# Side-chain swaps in a minibinder against clathrin heavy chain

The target was clathrin heavy chain from Dreissena polymorpha.

Target sequence: MCSEYCWERIYVTNNPQHKLITLATDGALISTFMDPELQYPWGVHVTPYGQVLVCGHISHTVMQVDREGSKKLATLISKSDGVSRPISVCYNTNTHQIIVGLYRLDKIKVLE

Starting binder: QNYESVAAHTKDGSVEISAHFELDENGRPRWAVIFNYKDGTVETYYAKTLEEALEKIRKFLLSQ

Here is the predicted structure of the unmutated complex.
Amino acid sequence: MCSEYCWERIYVTNNPQHKLITLATDGALISTFMDPELQYPWGVHVTPYGQVLVCGHISHTVMQVDREGSKKLATLISKSDGVSRPISVCYNTNTHQIIVGLYRLDKIKVLE
Amino acid sequence: QNYESVAAHTKDGSVEISAHFELDENGRPRWAVIFNYKDGTVETYYAKTLEEALEKIRKFLLSQ
């Protein structure tokens, strides 16, 4: 049960309030996450392994948060990595790459 | 509010779920709820509000 059972969570960004909200499947609030490096969050992605990735559009960050949505695990990408105004993020499990969509540039940033 | 997004997945990771706000072909607001299956199948459903979109996701997850 537990080894194949990733605790099902629903992750919701609240862009103007700078929050990542994590809900249980019954709609119960699990956590509300805020961090100075997460400003105007836009895209959020969760991998099959429960890795949560979220973009800070104005903070120019891509951040990994834990499965419960309560703790920053890492700031994976920042402005110093050449990423500005990220709007979407996903992780390709086949290539092990993070793909970041950027605002109004019609391009992506691929990071390993 | 127009910049909110949602991500979820089934407990075994077989379906990746996302939702986002968009405008339809007539410029009317909607939420697109997207189910990505491991075999490459993509199903898209629409909702008028974030709460309706979340309800679609919750019902799907509970049916698994």

All structures and binding changes described here were predicted by computation, and none was measured.

## The helix

Leu61Arg, in the binder's helix, scored far below the starting design. Leu61 had rested against target Ile10 and Thr25, whereas the variant could not be placed reliably on the target. A charged group was probably a poor substitute for a hydrocarbon beside Ile10.

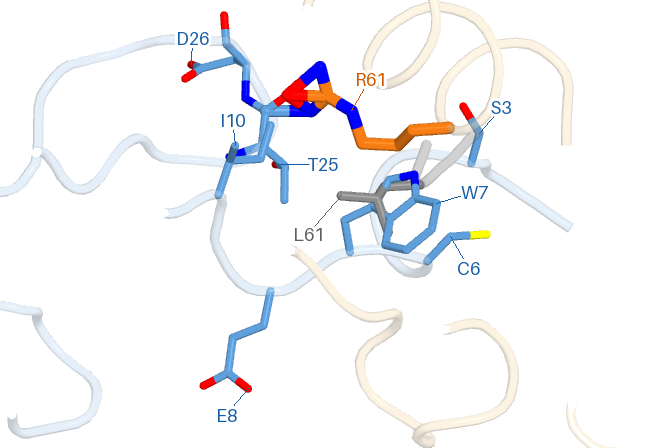
Leu61Arg, with the old side chain in gray, the new one in orange and target residues, including Glu8, Ile10 and Thr25, in blue. Dashes in these pictures mark polar contacts in a single prediction; some don't hold up in repeat predictions, and the text doesn't count them.

Arg58His, about a turn earlier, was predicted to bind more weakly than the start. Arg58 had lain against target Thr25 and Asp26, where its reach and positive charge plausibly suited the aspartate. The variant's position on the target was uncertain, so that explanation remained tentative.

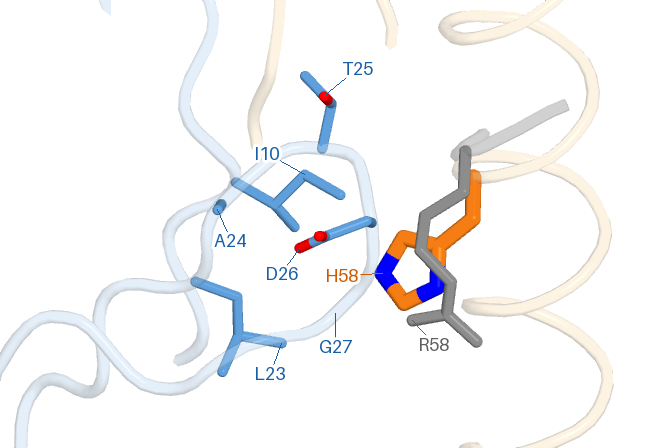
Arg58His near target Thr25, Asp26 and Gly27.

## The first strand and the residues beyond it

Gly13Lys, in the loop after the first strand, gave a predicted gain and became the working design. Glycine had only grazed target Pro48, while lysine packed against it and hydrogen-bonded to its backbone. Binder His9 also gained hydrogen bonds to the backbones of target Arg9 and Pro48, so the benefit may have involved both longer reach and better seating of the strand.

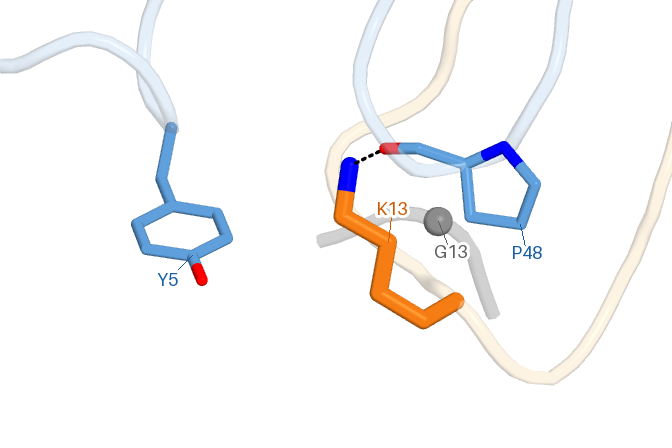
Gly13Lys with target Tyr5 and Pro48.

With Ala7Leu, in the first strand, predicted binding was reduced relative to the new working design. Like alanine, leucine paired its backbone with target Tyr11 and touched target Val44 and His45, but binder His9 lost its contacts with target Pro48 and Gly50. The extra bulk found no new partner and may have nudged the strand out of place.

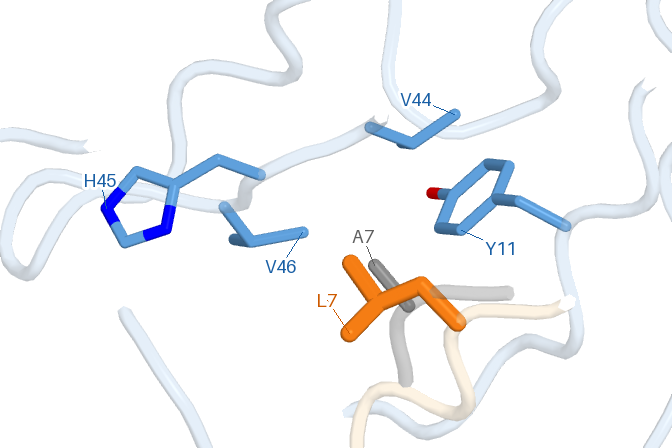
Ala7Leu beside target Tyr11, Val44, His45 and Val46.

The loop swap Thr10Asn was expected to hurt. Neither residue did more than brush target Glu8, so direct contacts did not explain the result. The effect may have been indirect, since the adjacent binder His9 lost its backbone pairing with target Arg9 and its contacts with target Pro48 and Gly50.

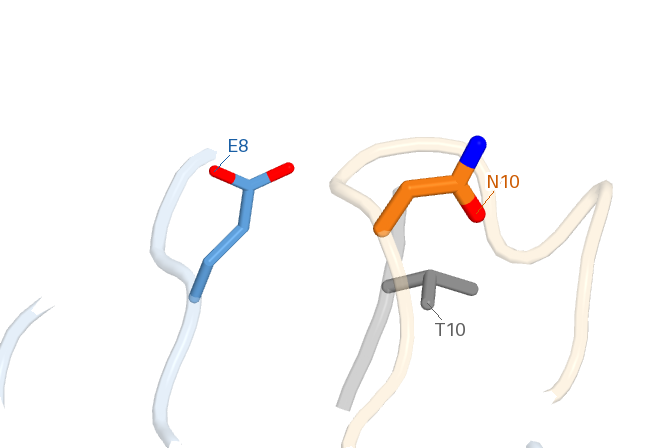
Thr10Asn with target Glu8.

Glu16Asp, in the second strand, left predicted binding essentially unchanged. Glutamate had made marginal contact with target His45 and Pro48, and aspartate skimmed only His45. Binder His9 and Lys13 both lost their hydrogen bonds to target Pro48, which suggested that neither bond was essential. Glu16 stayed.

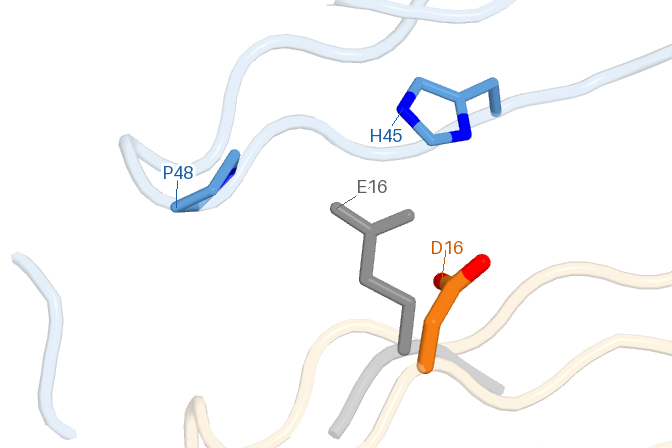
Glu16Asp near target His45 and Pro48.

Lys11Tyr, in the loop, produced a large predicted loss. Tyrosine still lay against target Cys6 and Glu8, but the hydrogen bond from this position's backbone to Glu8 disappeared. Removing a positive charge beside that glutamate may have been costly, as may fitting a rigid ring into the loop.

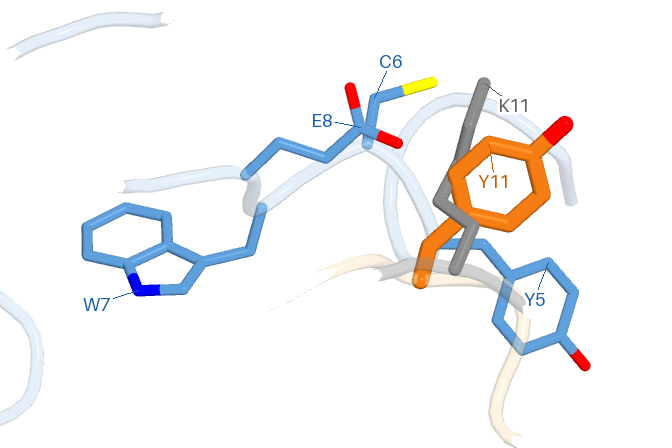
Lys11Tyr alongside target Tyr5, Cys6, Trp7 and Glu8.

## The N-terminal loop and its neighbors

Asn2Glu scored about level with the working design and was not kept. Backbone pairing with target Asn15 survived, while packing against target Pro16 was lost, apparently at little cost.

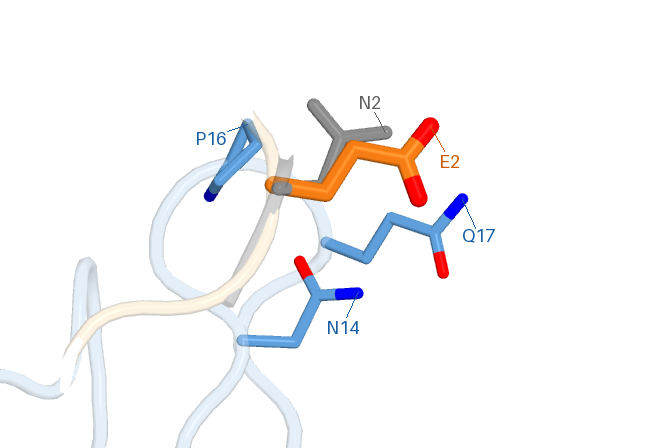
Asn2Glu with target Asn14, Pro16 and Gln17.

Asn2Leu, at the same position, scored below the working design. Leucine sat only loosely by target Asn15 and Pro16 and lacked asparagine's backbone hydrogen bond, although this did not establish the cause of the drop.

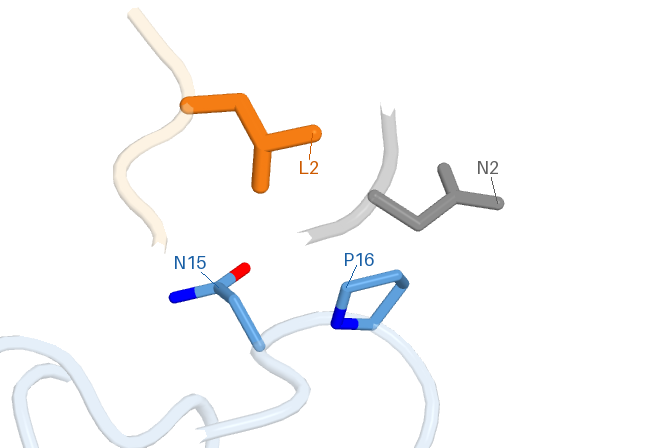
Asn2Leu near target Asn15 and Pro16, with the old binder superimposed on the new pose.

Ala7Ile, back in the first strand, was predicted to bind much more weakly. It kept the pairing with target Tyr11 and the contact with Val44, but no longer packed against His45. Binder His9 and Lys13 also lost their hydrogen bonds to target Pro48. Isoleucine branches right next to the backbone and was probably even harder to accommodate than leucine.

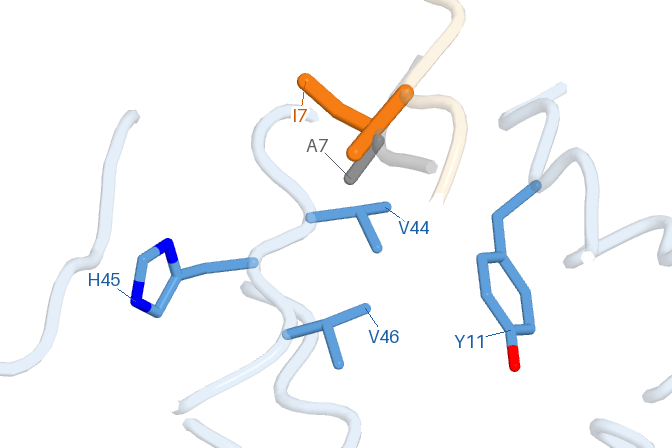
Ala7Ile beside target Tyr11, Val44, His45 and Val46.

Glu4Ile/Lys11Gly, which changed the loops at both ends of that strand, reduced predicted binding. Binder Glu4 had paired with the backbone of target Thr13 and hydrogen-bonded to target Trp42, whereas isoleucine scarcely reached Val12 and Thr13. Gly11 gave up lysine's packing against target Cys6 and Glu8, and binder Lys13 came away from target Pro48. Both ends loosened, so neither swap could be blamed alone.

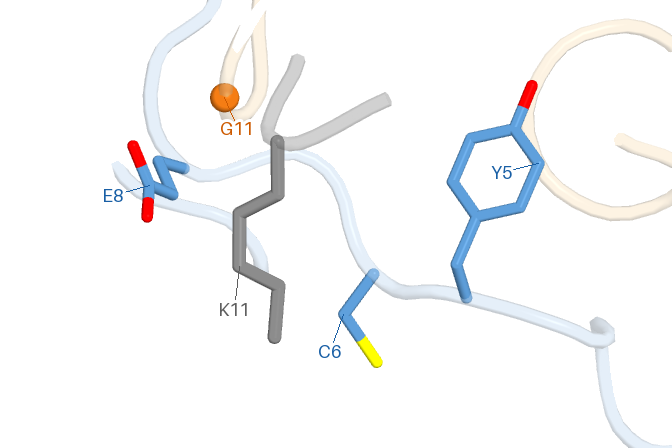
The Lys11Gly swap with target Tyr5, Cys6 and Glu8.

Asn2Ile made no appreciable difference to predicted binding, and Asn2 was retained. Isoleucine lost the backbone bond to target Asn15 and only grazed Pro16. Leucine had lost the same bond, so these contacts did not explain why the two isomers fared differently.

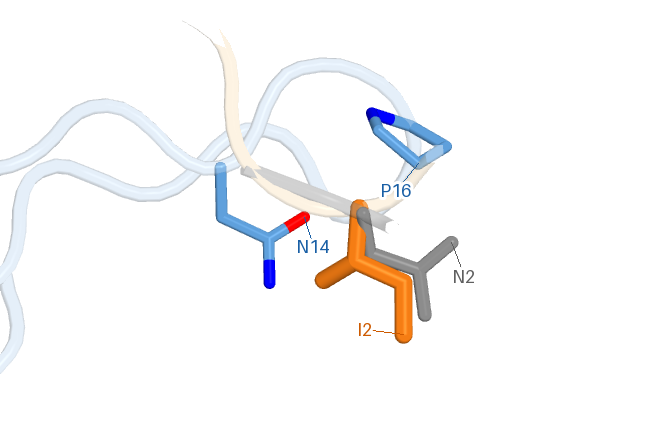
Asn2Ile with target Asn14 and Pro16.

Tyr3His/Glu4Asp was predicted to bind more tightly, and both swaps joined Lys13 in the working design. Tyr3 had lain against target Val12, Asn14 and Ile21, while His3 packed against target Trp42 and bonded through its backbone to Asn15. Asp4 traded glutamate's hydrogen bonds with target Thr13 and Trp42 for bonds to the side chain and backbone of Asn15, and it packed against Thr13 and Asn14.

Farther away, binder Leu50 and Leu54 picked up target Val12 and Leu23, respectively. The smaller polar pair may have fitted better around target Asn15, but neither swap was tested separately.

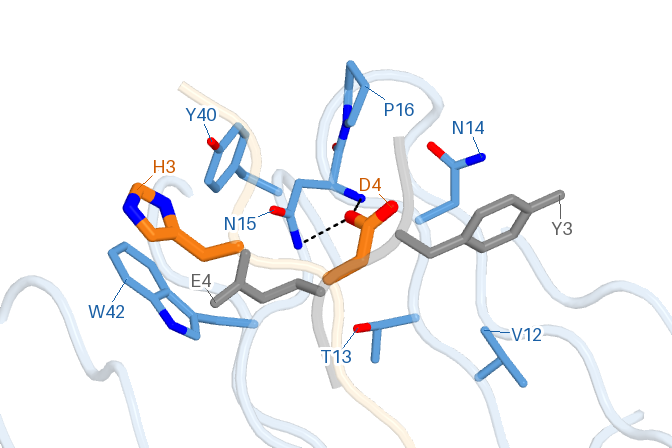
Tyr3His/Glu4Asp among target Thr13, Asn14, Asn15, Tyr40 and Trp42.

## Along the paired strands

His9Arg, in the first strand, improved predicted binding and was carried forward. Histidine had contacted target Tyr5, Trp7, Val46 and Gly50 and paired with the backbone of the target's own Arg9. The new arginine instead lay along target Val46, Thr47 and Pro48, hydrogen-bonding to the backbones of Val46 and Thr47. A long side chain tipped with hydrogen-bond donors likely suited those carbonyls. Binder Glu16 also gained a hydrogen bond to target His45.

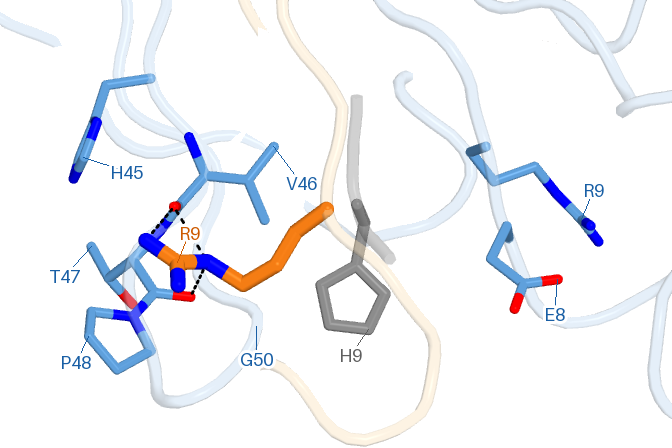
Binder His9Arg with target His45, Val46, Thr47, Pro48 and Gly50.

His3Thr/Val6Tyr scored far below this working design. His3 had engaged target Asn15, Tyr40 and Trp42, and Val6 had rested on target Val12, but the variant gave no dependable binding arrangement. Threonine may have been too short, or tyrosine too bulky for the strand; their effects could not be separated.

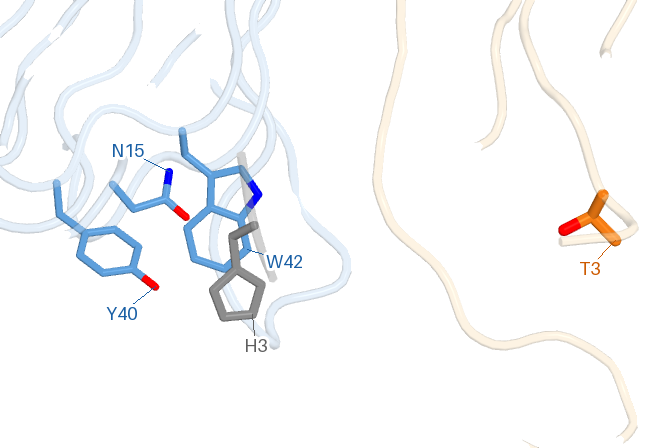
His3Thr near target Asn15, Tyr40 and Trp42, with the variant superimposed on the earlier design's pose.

For Ala7Met, the predicted loss was large. Methionine preserved alanine's contacts with target Tyr11, Val44 and His45 and added Val46, while binder Glu16 stopped packing against His45. Taken with leucine and isoleucine, this suggested too little room even for a flexible larger side chain, despite the added contact.

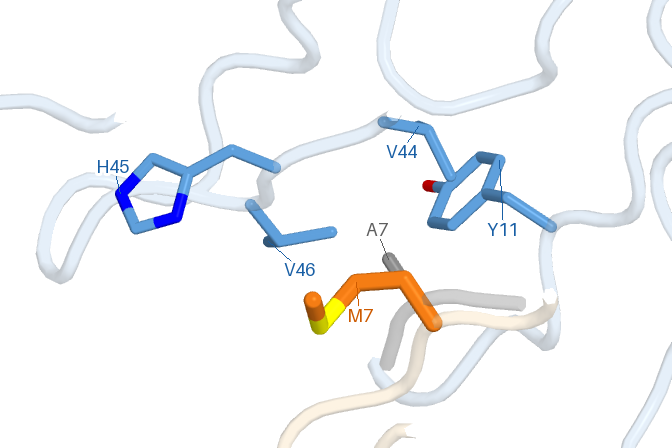
Ala7Met beside target Tyr11, Val44, His45 and Val46.

## What the target asked of a binder

The best design overall carried Tyr3His/Glu4Asp/His9Arg/Gly13Lys. It was predicted to bind far more tightly than the start, with a confidently modelled interface.

Final sequence: QNHDSVAARTKDKSVEISAHFELDENGRPRWAVIFNYKDGTVETYYAKTLEEALEKIRKFLLSQ

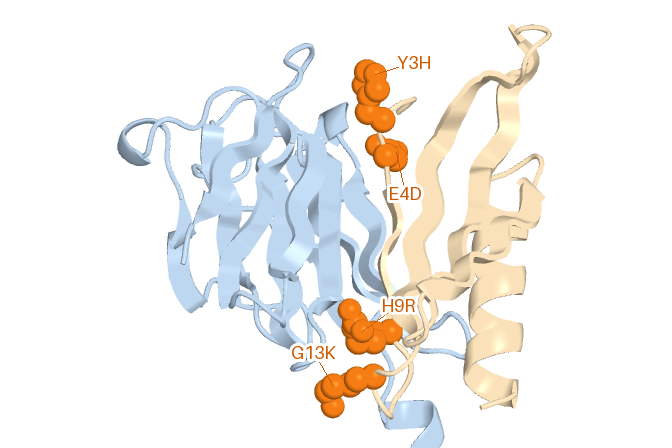
The whole final complex, with the target in pale blue, the binder in pale orange and side chains that differ from the start as orange spheres.

The predictions favored a binder strand paired with the target's, Ser5 opposite target Thr13 and Ala7 opposite target Tyr11, with binder Val6 and Ala8 covering target Val12 and Ile10. Position 7 did best as alanine. Ahead of the strand, they favored the compact polar pair His3 and Asp4 near target Asn15 and Trp42. At its far end, they favored long, basic binder residues: Arg9 along the backbone of target Val46 and Thr47, Lys11 beside target Glu8, and Lys13 against target Pro48. On the helix, they preferred to keep hydrophobic Leu61 by target Ile10 and positively charged Arg58 by target Asp26.

The changes they most strongly disfavored were added bulk at binder position 7, arginine at 61, tyrosine at 11 and the combination His3Thr/Val6Tyr. The swaps tried at positions 2, 10 and 16 offered no predicted gain.